Interviewer: The target is the molecular chaperone Tir, from Pseudomonadota.

Target sequence: MKTIKDFQDFLAAVRSETGIDAMTADEDGLMSVRVNDEFNLNLQFIEASGKILCFVETATLPQDAPASVYRELLAAALFGSETAGGYFALESKTGAVVYNYLFDSDRVEADVEQFVETLEKILQLCGMWAMRIEDLLKESEPEHQIEQVTTGRIYP

Starting nanobody, numbered sequentially like the target: DVQLQESGGGSVQAGGSLTLSCTASGLIFGIYNTGWYRQAPGKERELIATIFKSGTTYYKDSVQGRFIITRDNTGDNTKSTVTLQMNRLKPEDTAVYYCNTKSFRGNSETWGQGTRVTVSS

Predicted structure:
Amino acid sequence: MKTIKDFQDFLAAVRSETGIDAMTADEDGLMSVRVNDEFNLNLQFIEASGKILCFVETATLPQDAPASVYRELLAAALFGSETAGGYFALESKTGAVVYNYLFDSDRVEADVEQFVETLEKILQLCGMWAMRIEDLLKESEPEHQIEQVTTGRIYP
Amino acid sequence: DVQLQESGGGSVQAGGSLTLSCTASGLIFGIYNTGWYRQAPGKERELIATIFKSGTTYYKDSVQGRFIITRDNTGDNTKSTVTLQMNRLKPEDTAVYYCNTKSFRGNSETWGQGTRVTVSS
């Protein structure tokens, strides 16, 4: 793909493969769709590189999120072991944890089915991490710690 | 569309076991995960176990090691059954249990009607 028009044409094949008519790009090459009332799936075509950036906001961390959440996210990225070829990043102003995956547009044009299968795997990964982040945040809450009657260990 | 049929609920004494089943039918090829949720009286519905299309599983800490989620895709392509084996049940496991499916293709989410589980002391 070289142009936003090429990306819009590609998305016609994606709409046919997924059955999701809302998968359409705007004039800036951004496609956004709400999936299962859970995640906004975003695809941004980048004309300068011929890449498609997939990004999904997976969670929003409070300002006082414990270090363990950040440690687990960083550990998941080691050698790509738990991030399926993409990566999690933090938007520091909002605390948003965003999954990112970069597609080569020439490769995905050749195999739309595989592109859609990869999007399914991305949504599964985001679902798993949303649950894990929620659990980690609950374990660190002061009310939760008090109820467990622990021997005074406080997270530094 | 996907239709869900749940079964296997009931009453059991603490330490006992129950098996829940969730059979999906219809347009099941697009299902990328199936999950079990539960809702205790006066509480929010919570996810307790998930099985993904890949076979990967996730468990909430409170049920890990006691509950086992499995999927049987043998047979025809029109049905898929997900089973939750619940062992060493506790009174705090008392809830209505819901099966949920999510499909990317067709962008659909389906809930079961719920199955009551009661665990007595």

Designer: Structures and outcomes alike come from computer prediction, with nothing measured in a lab.

Interviewer: The first step is S54G/S103L. The binder's S54, in CDR2, grazes target Q124, and S103, in CDR3, makes a backbone hydrogen bond to target N36. Is predicted binding stronger or weaker?

Designer: Much weaker. G54 still grazes Q124, but L103 loses the hydrogen bond, and binder F104 loses target M23. Leucine may be too bulky here, though the substitutions aren't separated.

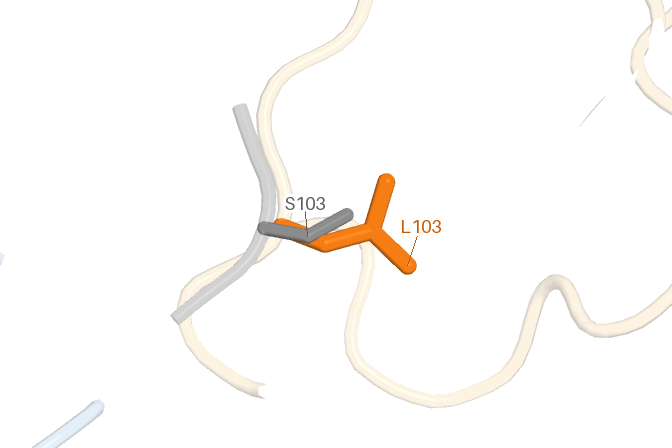
S103L, with the old side chain gray and the new one orange; target residues would be blue, but none is close enough to draw. The close-ups each come from a single predicted structure, whose polar contacts are dashed; only those that persist from model to model count as bonds in the text.

Interviewer: F52, in CDR2, rests against Q124 and M128 on a target helix. What's the likely effect of F52M?

Designer: Likely a loss in binding. Methionine keeps M128 but lets go of Q124. A flat ring probably covers this surface better than a flexible chain.

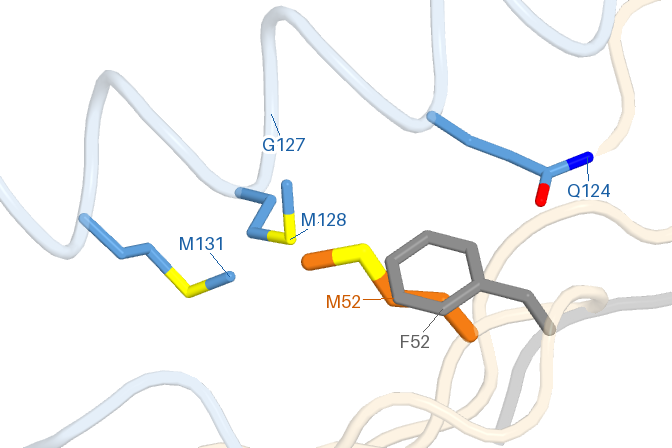
F52M beside target Q124, G127, M128 and M131.

Interviewer: Next is Y58Q/F104I/N107S. Y58, in CDR2, touches target M131 and hydrogen-bonds to D135. In CDR3, F104 fills a largely hydrophobic target pocket including I20, V35, L41 and L123, while N107 touches I20 and bonds to the backbone of R34 and N36. Does the variant retain less predicted affinity than the incumbent?

Designer: Yes, far less. It cannot be placed reliably on the target. All three side chains shrink, and any could be responsible.

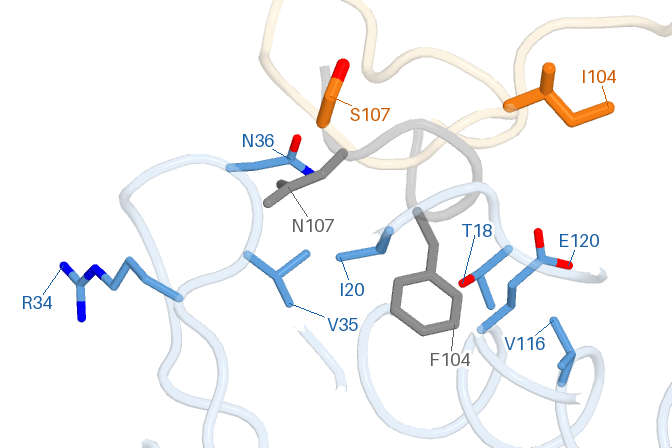
F104I/N107S laid onto the earlier pose, near target T18, I20, R34, V35 and N36.

Interviewer: Y58D alone replaces the tyrosine that meets target M131 and D135. Stronger or weaker, as modelled?

Designer: Much weaker, with no dependable binding arrangement. Aspartate removes the ring and puts negative charge near acidic D135, so lost packing and repulsion may both contribute.

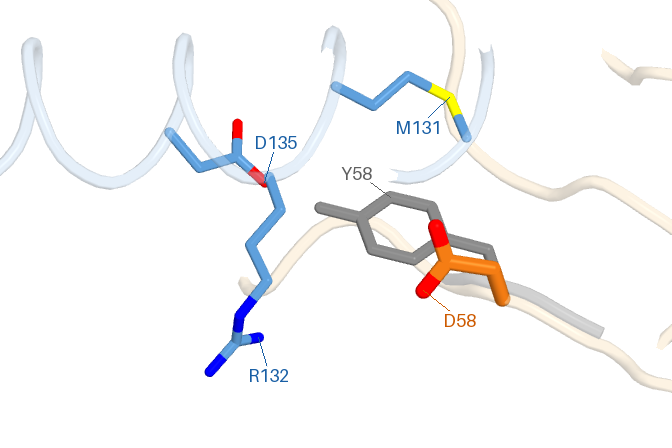
Y58D laid onto the earlier pose, near target M131, R132 and D135.

Interviewer: Y32, in CDR1, hydrogen-bonds to target N36 and leans against L123 and Q124. N107 bonds to the target backbone at R34 and N36. What should we expect from Y32Q/N107I?

Designer: Likely a large loss in binding, and the docking becomes uncertain. Glutamine lacks the ring, and isoleucine's side chain cannot hydrogen-bond. Either might explain it.

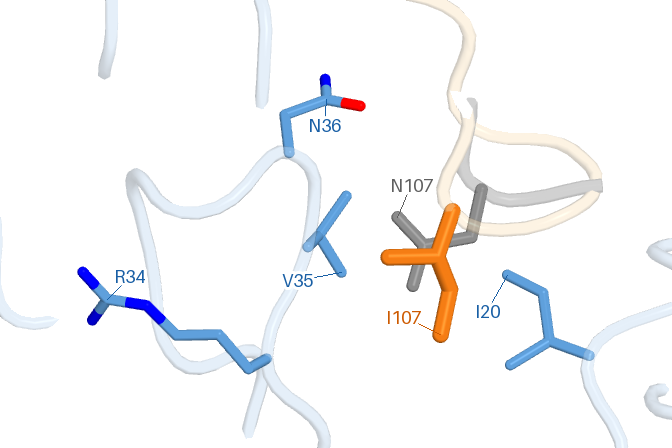
N107I near target I20, R34, V35 and N36.

Interviewer: S103F changes only the serine whose backbone bonds to target N36. Does it retain less predicted affinity?

Designer: Yes, far less, and no convincing complex emerges. With the backbone so close to the target, there is probably no room for a ring.

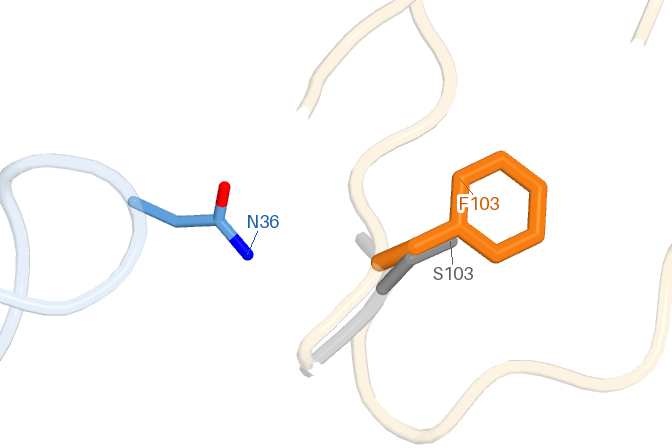
S103F beside target N36.

Interviewer: Now Y32P/Y58N/R105Y. The tyrosines meet the target around N36 and M131, respectively. R105, in CDR3, forms salt bridges with target E17 and E120 and bonds to E17's backbone. Is computed binding stronger or weaker?

Designer: Much weaker, with the placement unresolved. Two rings leave their sites, proline constrains CDR1, and a positive charge disappears from an acidic patch. Their shares are unknown.

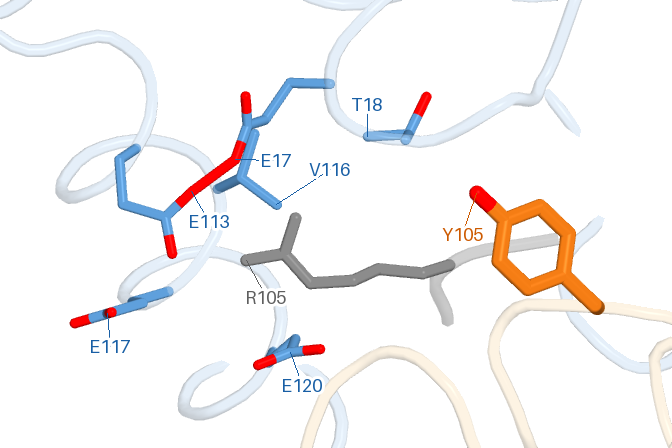
R105Y laid onto the earlier pose, near target E17, E113, E117 and E120.

Interviewer: Y58G removes the side chain that contacts target M131 and D135. What's the likely effect?

Designer: Likely a loss in binding. Glycine makes no lasting contact with the target. The drop is smaller than with aspartate, which suggests that the ring is useful and a negative charge does additional harm.

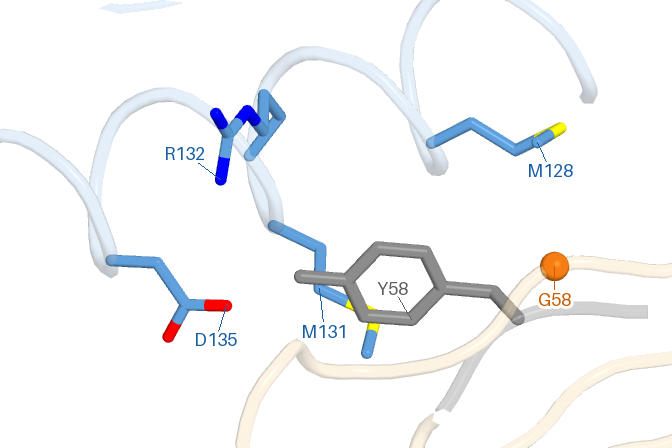
Y58G near target M128, M131, R132 and D135.

Interviewer: Y32F/S103D/F104L changes two residues that hydrogen-bond to target N36, plus the pocket's phenylalanine. Is less affinity predicted?

Designer: Yes, far less, and the binder has no trustworthy position. The missing hydroxyl at 32, the new charge at 103 and the smaller pocket residue are all plausible causes.

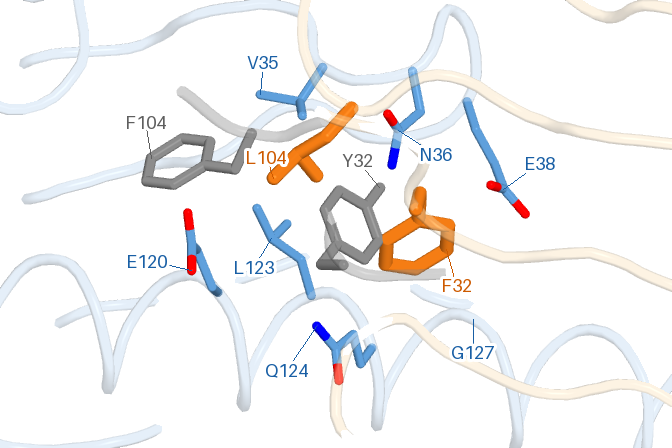
F104L and Y32F near target V35, N36, E38, E120 and L123.

Interviewer: In CDR3, G106 makes a backbone-to-backbone hydrogen bond with target T18, and S108 has a backbone bond to target N36. Is G106Y/S108L predicted to bind more strongly or more weakly?

Designer: More strongly, so it becomes the incumbent. Y106 keeps the T18 bond and adds contact with target G19, while L108 only brushes N36. Binder T50 now reaches target M131, and N107 reaches V35. Glycine's lack of a side chain may leave room for the ring to lie against the target, but neither substitution is tested alone.

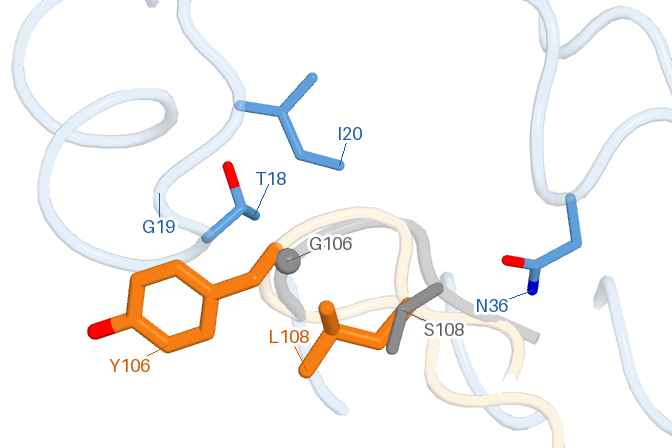
G106Y/S108L near target T18, G19, I20 and N36.

Interviewer: On that new incumbent, F104Y/R105S changes the pocket residue and the arginine facing the target's glutamates. What's the likely effect?

Designer: Likely a large loss in binding, with no well-defined complex. A hydroxyl may be costly to bury in that pocket, and serine cannot form salt bridges. The two effects can't be told apart.

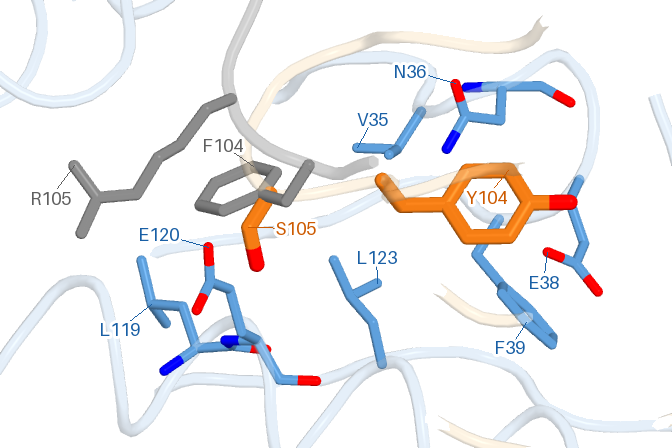
F104Y/R105S laid onto the earlier pose, near target V35, N36, L119, E120 and L123.

Interviewer: K53, in CDR2, began with a salt bridge to target E120, but in the incumbent it makes a backbone bond to Q124. Does K53S retain less predicted affinity?

Designer: Yes, it retains less. Serine keeps that bond and adds another to Q124, and binder K102 gains a salt bridge with target E38, so the contacts don't explain the loss. Positive charge near E120 may be useful in this setting.

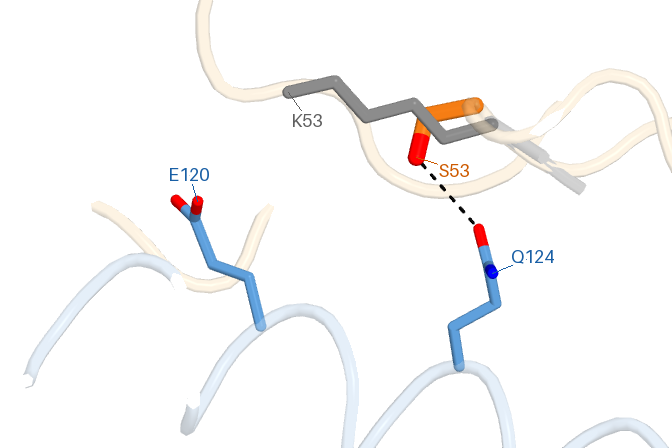
K53S beside target E120 and Q124.

Interviewer: Y58 now lies against target M128, M131 and R132. K102, in CDR3, touches target N36 and E38, and Y106 meets T18 and G19. Is Y58I/K102T/Y106L stronger or weaker in the prediction?

Designer: Much weaker, and where it sits is unclear. That fits the earlier losses at 58, although a second ring and a positive charge go too.

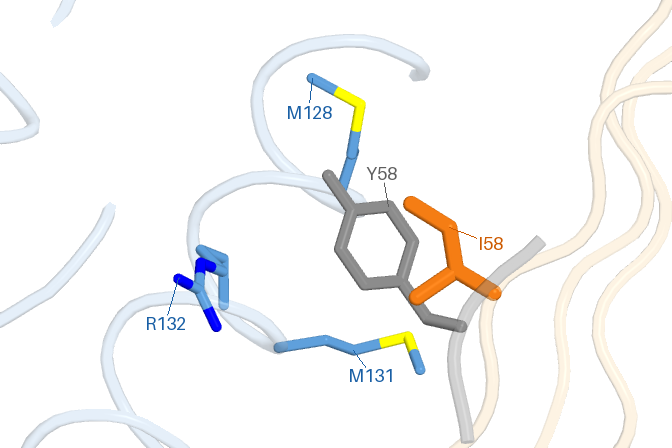
Y58I near target M128, M131 and R132.

Interviewer: T56, in CDR2, touches target M128. Y106 covers target G19, and N107 contacts I20 and V35 while bonding to the backbone of R34 and N36. What's the likely effect of T56L/Y106G/N107Q?

Designer: Likely a large loss in binding, without a credible docked structure. The starting design managed with glycine at 106, so suspicion falls more on the bulkier leucine or on glutamine overshooting asparagine's hydrogen-bond partners.

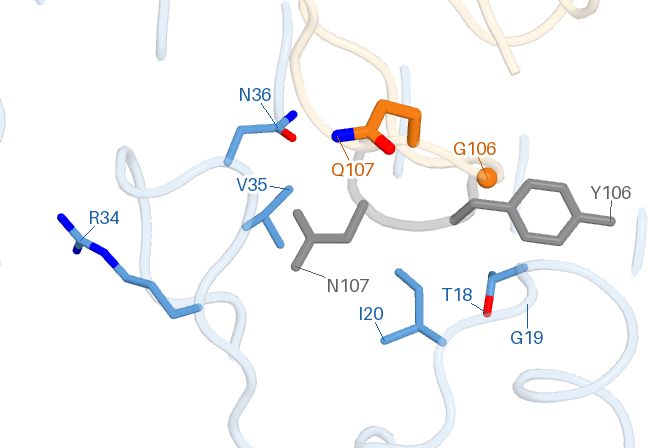
N107Q/Y106G laid onto the earlier pose, near target T18, G19, I20, R34, V35 and N36.

Interviewer: Next comes F29S/K53S/S103A. F29, in CDR1, has no persistent target contact. K53 and S103 bond through their backbones to target Q124 and N36, respectively. Does this variant retain less predicted affinity?

Designer: No, it holds more and becomes the incumbent. Both backbone bonds survive, and S29 grazes target E120. Binder I31 gains a backbone bond to E120 and settles against E120 and K121, while Y32 gives up hydrogen bonds to N36 and E38 and contact with Q124. CDR1 appears to shift. Since K53S alone was unfavorable, the gain probably comes from the other substitutions or the combination.

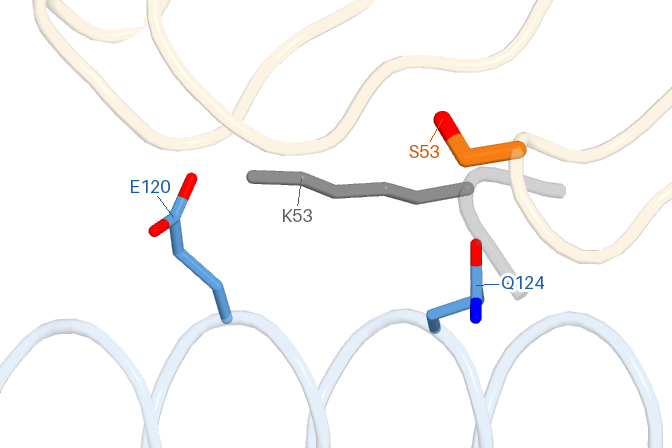
K53S near target E120 and Q124.

Interviewer: F104 still sits among target I20, M23, V35, L41, L119 and L123. Is F104K expected to be stronger or weaker?

Designer: Much weaker, with no reliable fit to the target. This substitution isolates the position: replacing the ring probably leaves the pocket poorly filled, and burying a charge among hydrophobic residues is expensive.

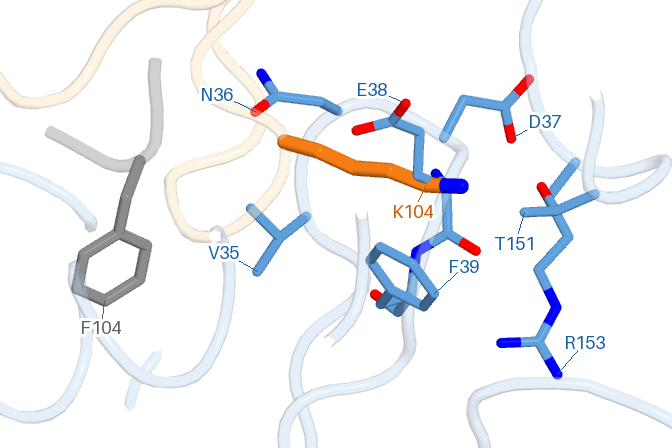
F104K laid onto the earlier pose, near target V35, N36, D37, E38 and F39.

Interviewer: E109, in CDR3, just brushes target N36. What's the likely effect of E109D?

Designer: Likely a gain in binding, and it is carried forward. The shorter aspartate also just brushes N36, and binder K102 loses a salt bridge with target E38. The contacts don't account for the improvement.

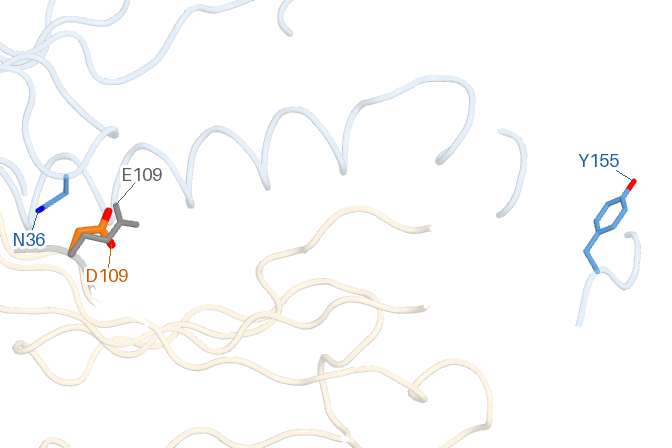
E109D near target N36 and Y155.

Interviewer: A103S restores the original serine where alanine's backbone bonds to target N36. Does it retain less predicted affinity than the incumbent?

Designer: Yes, far less. The N36 bond goes, as do binder I31's bond to target E120, S53's bond to Q124 and T50's contact with M131. R105 gains contacts with target V116, E117 and E120, apparently without compensating. Serine was workable earlier, but in this setting its hydroxyl seems to disturb the fit, which supports a role for alanine in the earlier gain.

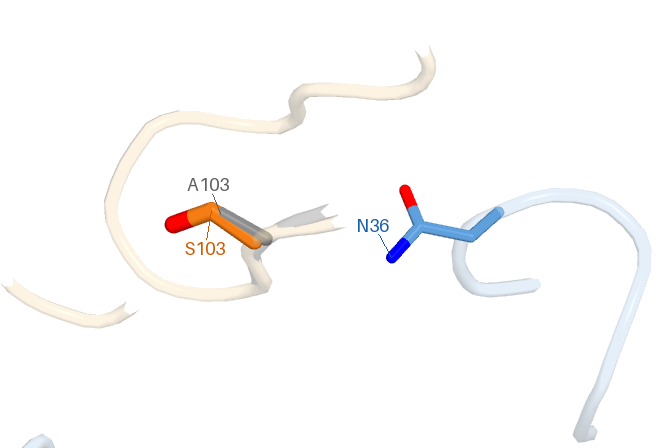
A103S beside target N36.

Interviewer: Which design is best overall?

Designer: The one carrying F29S/K53S/S103A/G106Y/S108L/E109D. It is predicted to bind far better than the start, with a confidently modelled interface.

Final sequence: DVQLQESGGGSVQAGGSLTLSCTASGLISGIYNTGWYRQAPGKERELIATIFSSGTTYYKDSVQGRFIITRDNTGDNTKSTVTLQMNRLKPEDTAVYYCNTKAFRYNLDTWGQGTRVTVSS

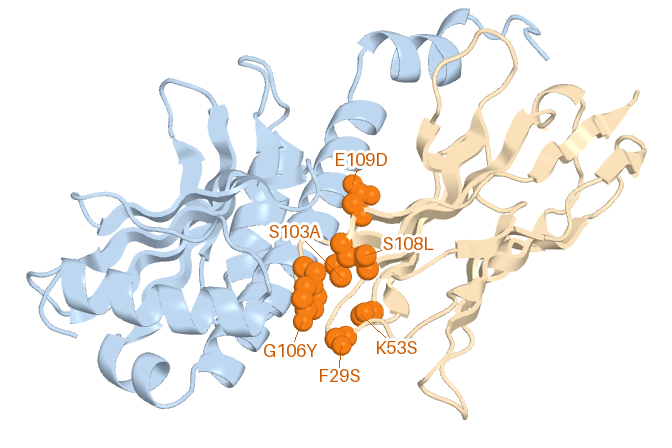
The final complex, with the target pale blue, the binder pale orange and side chains that differ from the start as orange spheres.

Interviewer: What does this target want from a binder?

Designer: The predictions favor a CDR3 with phenylalanine at 104 filling the hydrophobic pocket and a small residue at 103, preferably alanine in the final setting, whose backbone bonds to target N36. R105 faces target E17, E113 and E120, and N107 bonds to the backbone of R34 and N36. Both look worth keeping, though neither was changed alone.

Along the target helix, the predictions favor aromatic F52 and Y58 against M128 and M131, with binder I31 beside E120 and K121. Y106 with L108 is favored as a pair, S29 and S53 only together with A103, and D109 for reasons that remain unclear.

They disfavor bulk at 103, a positive charge at 104, and losing the ring at 52 or 58, especially for an acid near target D135.